Interviewer: What is the target?

Designer: A DUF1064 domain-containing protein from Candidatus Uhrbacteria, possibly just one domain of it.

Interviewer: Its sequence is: MAQAIEIDQPGDEVDWSGIKLVSTPVGKRPDLSFNEVSYASLGELRVAQLLTKQRIPFVPDVRTSWQPLGGDREFVYVPDFIFVGKAYFWIGDGSLEPIHGLELKQRCSDGQYPKIGLKKITDLLRYRGIRIRLVDEMAARKMAYLPLYSIQ

The starting minibinder is: DIQLDMAIRNLKLVLEDAEKNKGNPAIRKLIKKIKKQIKKAEALKNASKATKKKAIKEAQALMDEYNDLQ

Where does it sit?

Designer: Binder helices 1 and 3 meet the target's K142 to Y145 stretch, with helix 1 also reaching target R46, K53, Q54 and Y149. Nothing here is measured; every structure and effect comes from a computed prediction.

Interviewer: Changes go into the binder's best version so far, the template. What about L13E with Q70L?

Designer: They are predicted to destabilize the complex, leaving no reliable pose. L13, on helix 1, loses its nonpolar surface against target K53 and Q54, while terminal Q70 had touched K142. Either change could be responsible.

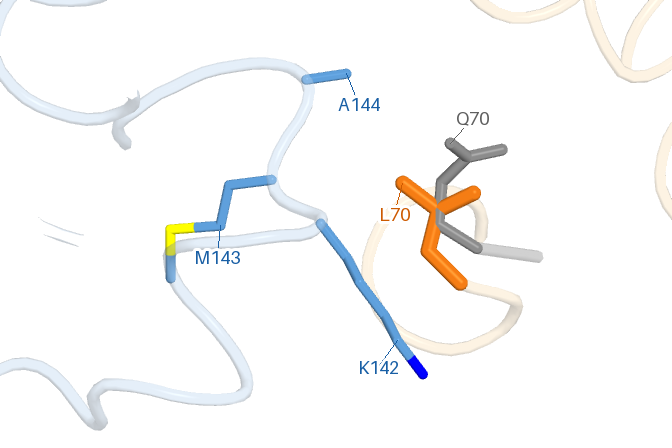
Q70L near target K142 and M143, with the old side chain gray, the new orange and target residues blue. Each close-up shows one of several predicted models, with close polar atoms joined by dashes; a bond that most other predictions lack is treated as absent in the text.

Interviewer: Y66I and N67W, on helix 3?

Designer: This mutant is predicted to destabilize the complex, and its placement is uncertain. Y66 rested on target A144, and N67 hydrogen-bonded to the backbone of A144 and Y145, which bulky tryptophan probably cannot reproduce.

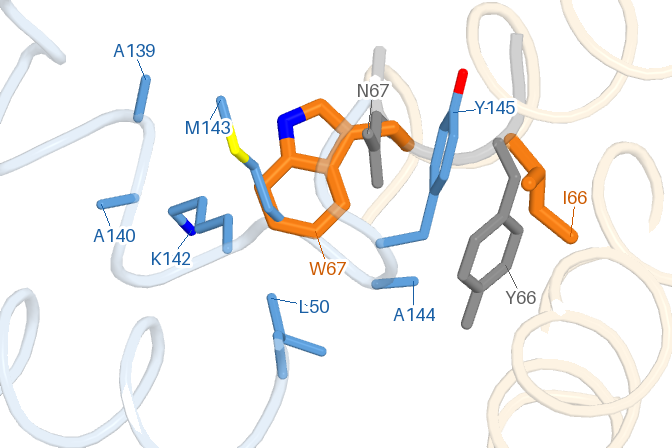
Y66I and N67W laid onto the earlier pose, near target M143, A144 and Y145.

Interviewer: N10F, K20Q and Q60F?

Designer: Together they are predicted to stabilize the complex and become the template. The binder shifts: F10 adds target P147 to its Y145 contact, and F60 meets target W90, as do binder Q3 and M6. Position 20 makes no lasting contact. Burying these target rings plausibly helps.

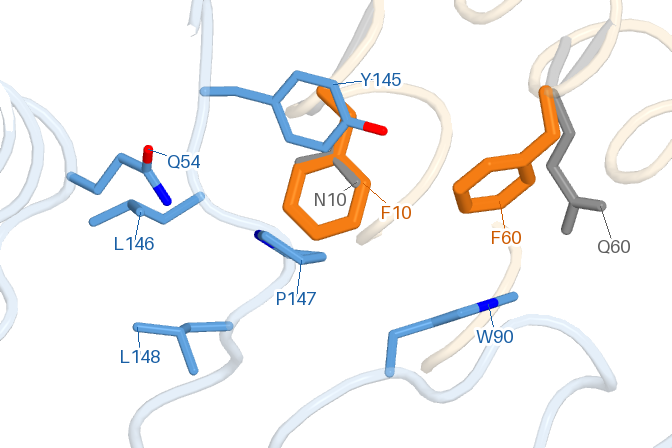
N10F and Q60F near target W90, Y145 and P147, with the old binder laid onto the new pose.

Interviewer: I2P and L13F?

Designer: The prediction is strong destabilization, with no dependable pose. I2 lay against target Y149, and L13 against K53, Q54 and Y145. Proline may disturb the helix's start, and phenylalanine may crowd leucine's space.

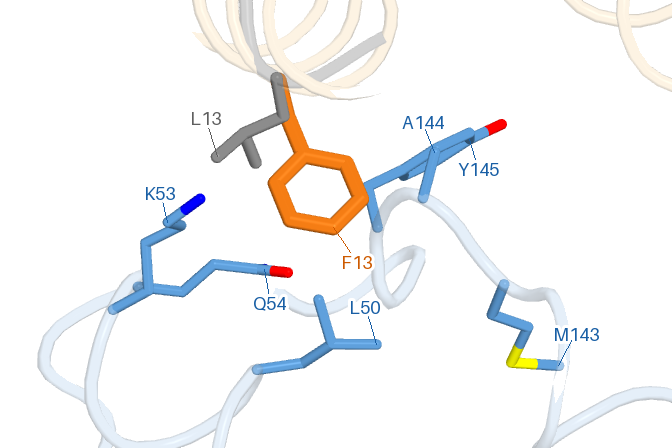
L13F laid onto the earlier pose, near target K53, Q54 and Y145.

Interviewer: Q3F, L13F and Y66F?

Designer: These are expected to destabilize the complex greatly, leaving the binder's position unresolved. Besides enlarging L13, they remove the side chain that hydrogen-bonds from binder position 3 to target G94's backbone. Y66 only grazed target A144.

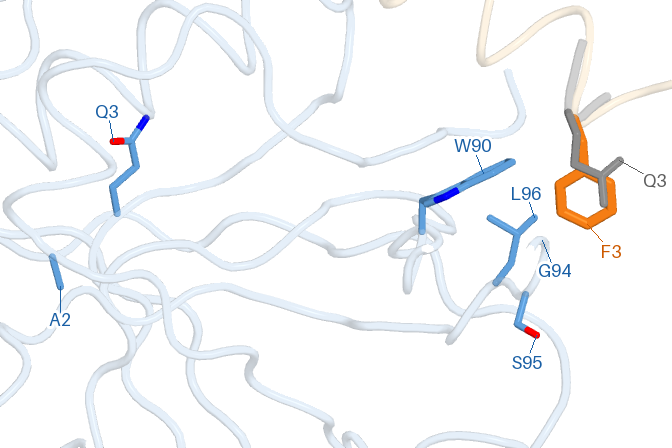
Q3F near target W90, G94 and L96.

Interviewer: Q3E, F10I and M63R?

Designer: A large destabilization is predicted, without a trustworthy pose. Glutamate cannot donate Q3's hydrogen bond, isoleucine lacks F10's broad ring, and arginine brings charge where M63 touched target Y145. Any could contribute.

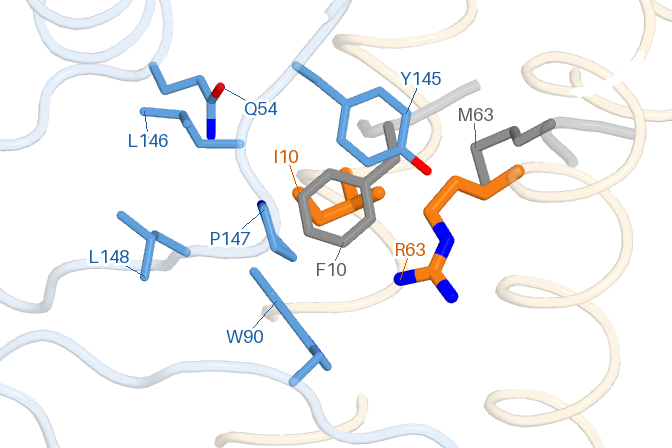
F10I and M63R near target W90, Y145 and P147.

Interviewer: V14T and K52R?

Designer: The pair is predicted to stabilize the complex and is kept. V14 leaned on target Y145, whereas the more polar T14 just brushes it and A144. Neither residue at 52 holds a contact, so the contacts don't explain the gain.

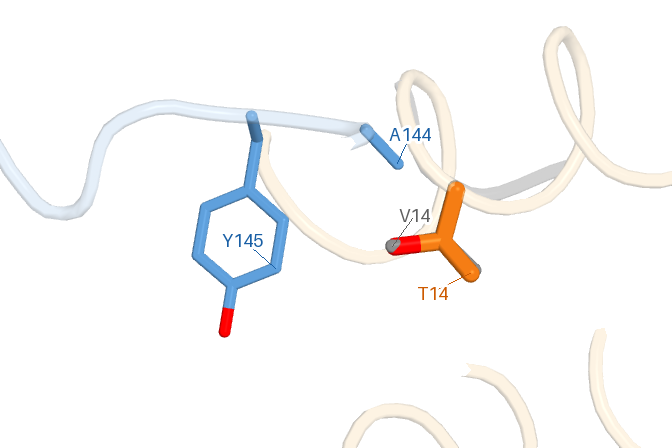
V14T near target A144 and Y145.

Interviewer: L13D and F60A?

Designer: They are predicted to destabilize the complex sharply, and no clear pose emerges. Short, charged aspartate replaces the leucine against target K53, Q54 and Y145, while alanine probably falls short of target W90.

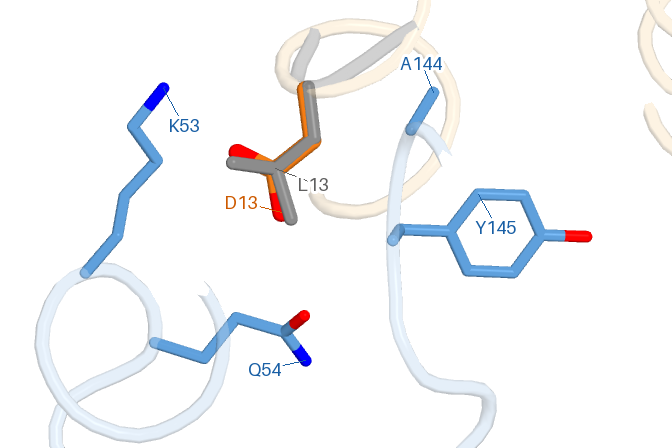
L13D laid onto the earlier pose, near target K53, Q54 and Y145.

Interviewer: Q3W, M6F and D17F?

Designer: Marked destabilization is expected, with no reliable placement. Binder D17's salt bridge to target R46 becomes impossible, and larger rings at 3 and 6 may crowd the surface around target W90.

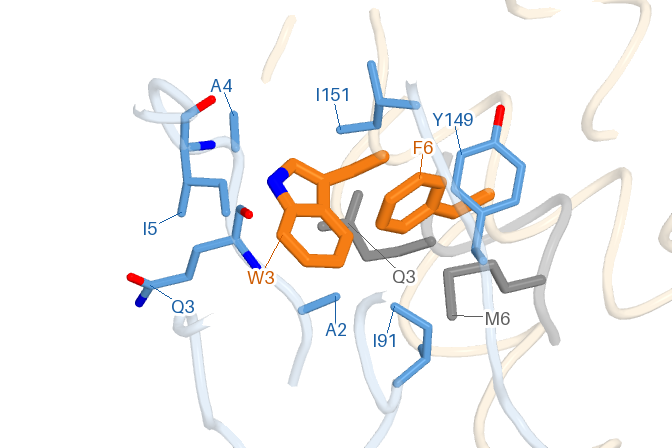
Q3W and M6F near target I91, Y149 and I151.

Interviewer: I2T, M6W and I56R?

Designer: This trio is predicted to destabilize the complex severely, leaving its arrangement uncertain. I2 touched target Y149, M6 touched W90, L96 and Y149, and I56 touched W90. Polarity, bulk or charge could spoil those nonpolar contacts.

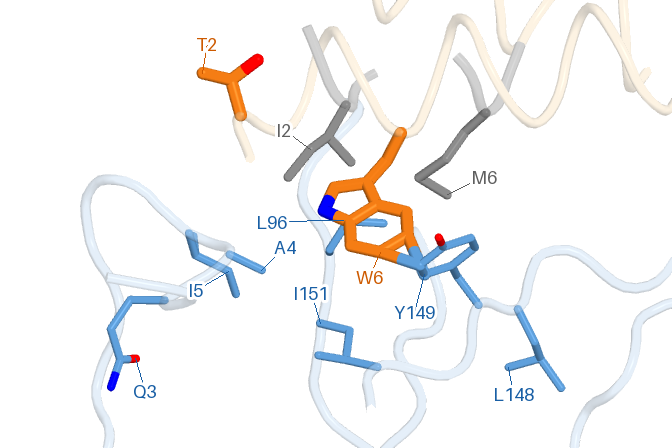
I2T and M6W near target L96, L148 and Y149.

Interviewer: I56L and Q70M?

Designer: They are predicted to destabilize the complex greatly. Leucine loses isoleucine's contact with target W90, suggesting that shape matters on this part of helix 3. M70 still hydrogen-bonds to target K142 through its own backbone, but lacks glutamine's side-chain bond.

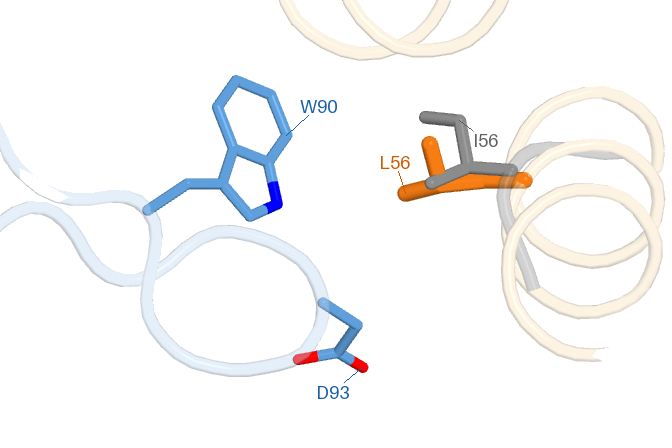
I56L near target W90 and D93.

Interviewer: M6W, F10M and L13W?

Designer: The model predicts heavy destabilization and gives no convincing pose. Along helix 1, two tryptophans may overfill their spaces, while methionine removes the ring against target Y145 and P147.

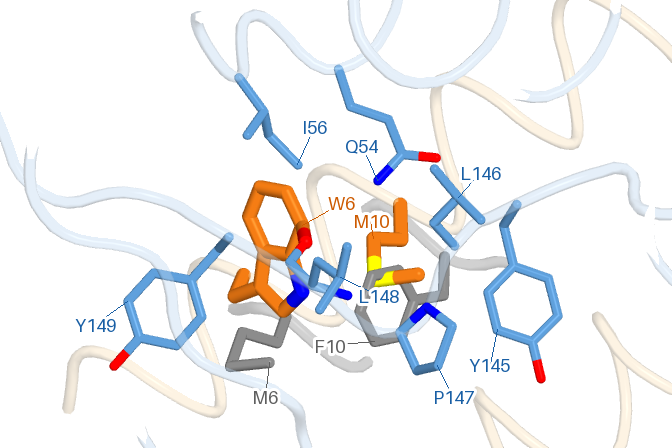
M6W and F10M near target Y145, P147 and Y149.

Interviewer: F10M, I56L and Y66F?

Designer: These too are predicted to destabilize the complex strongly, with placement unresolved. All remain hydrophobic, but F10's fit against target Y145 and P147, or I56's against W90, may depend on shape.

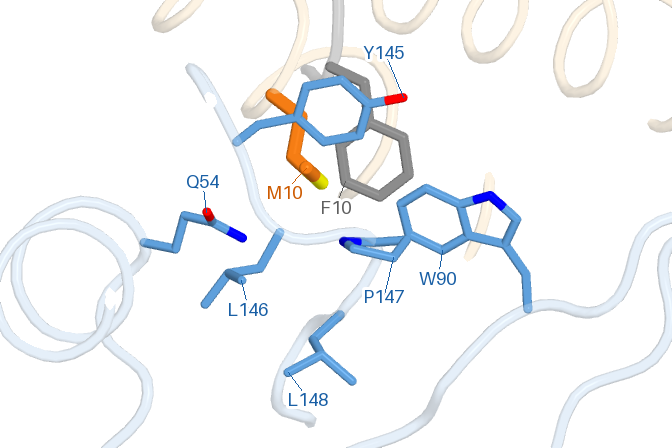
F10M near target W90, Y145 and P147.

Interviewer: M6L, F60K and N67D?

Designer: Stabilization is predicted, making this mutant the template. L6 keeps target W90 and Y149 but loses L96. K60 still touches W90, plausibly through its long carbon chain, and position 67 is already out of steady contact. Binder A7 and F10 now reach W90, and Q3 hydrogen-bonds to it. No change earns credit alone.

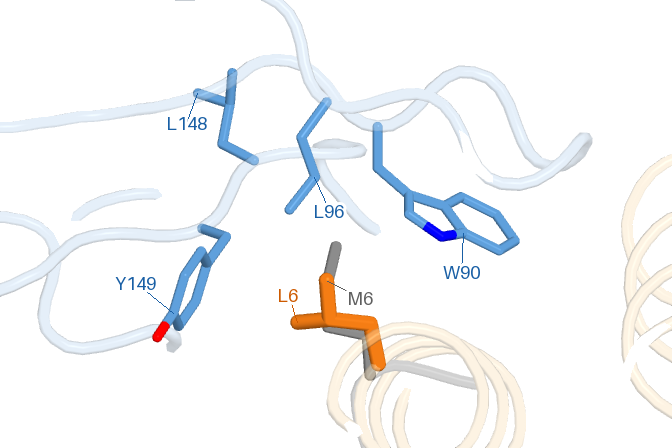
M6L near target W90, L96 and Y149.

Interviewer: F10H and K60E?

Designer: They are expected to destabilize the complex substantially, leaving no firm pose. Histidine is more polar than the phenylalanine among target W90, Y145 and P147, and negative glutamate may suit W90's ring less than lysine does.

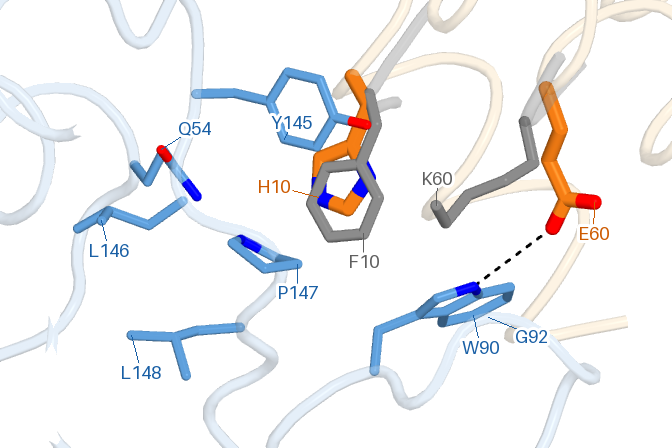
F10H and K60E near target W90, Y145 and P147.

Interviewer: Q3G and D5E?

Designer: This mutant is predicted to stabilize the complex and is carried forward. Glycine gives up Q3's bond to target G94 but hydrogen-bonds to W90 through its backbone, and binder I56 gains target D93 and G94. Position 5 has no steady contact either way. Shedding a side chain may allow a closer approach.

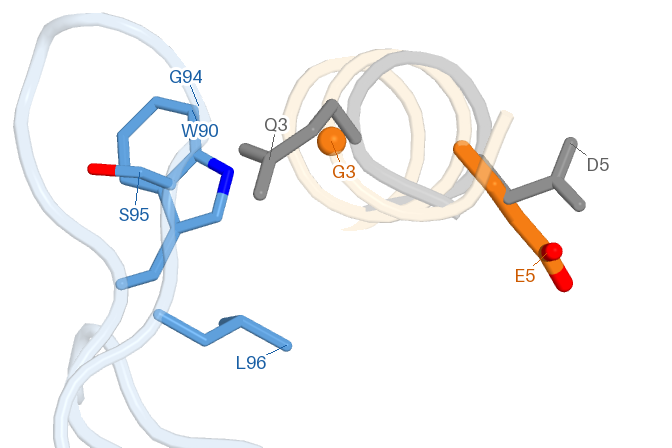
Q3G and D5E near target W90 and G94.

Interviewer: L13F and K60R?

Designer: They are predicted to destabilize the complex, so the template stays. F13 retains leucine's contacts, but R60 keeps only target W90, losing G92. Binder I56 also loses target D93, and Y66 loses A144. The larger side chains may hold the surfaces slightly apart.

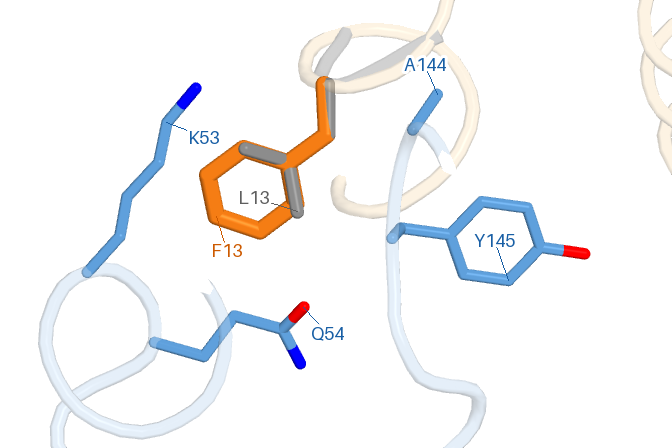
L13F near target K53, Q54 and Y145.

Interviewer: Which design is best overall?

Designer: The template carrying Q3G, D5E, M6L, N10F, V14T, K20Q, K52R, Q60K and N67D. It is predicted to form a far more stable complex than the start, with a confidently modelled interface: DIGLELAIRFLKLTLEDAEQNKGNPAIRKLIKKIKKQIKKAEALKNASKATRKKAIKEAKALMDEYDDLQ

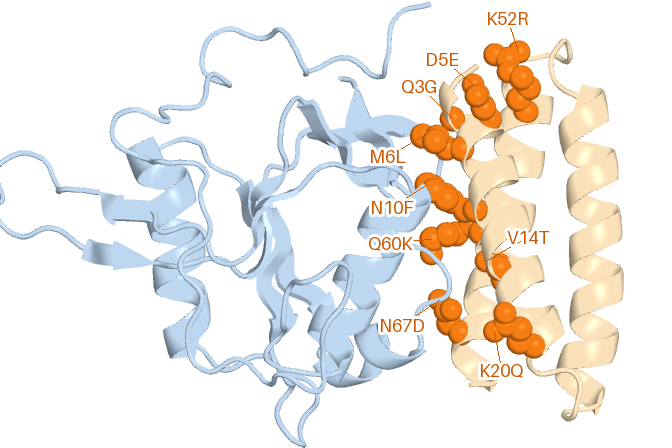
The final complex, with the target pale blue, the binder pale orange and side chains differing from the start as orange spheres.

Interviewer: What does this target want from a binder?

Designer: The predictions favor close nonpolar cover of target W90, Y145, P147 and Y149. On binder helix 1, that means I2, tiny G3, small A7, medium-sized L6 and L13, and aromatic F10. Helix 3 supplies branched I56, flexible M63 and a long carbon chain at 60, such as lysine's. Around this core, binder E16 and D17 pair with target K53 and R46, Y66 meets A144, and Q70 hydrogen-bonds to K142.

They disfavor large rings at binder positions 3, 6 and 13, acids at 13 or 60, and replacing F10 or I56. Because changes always come in groups, these are patterns across mutants rather than isolated effects.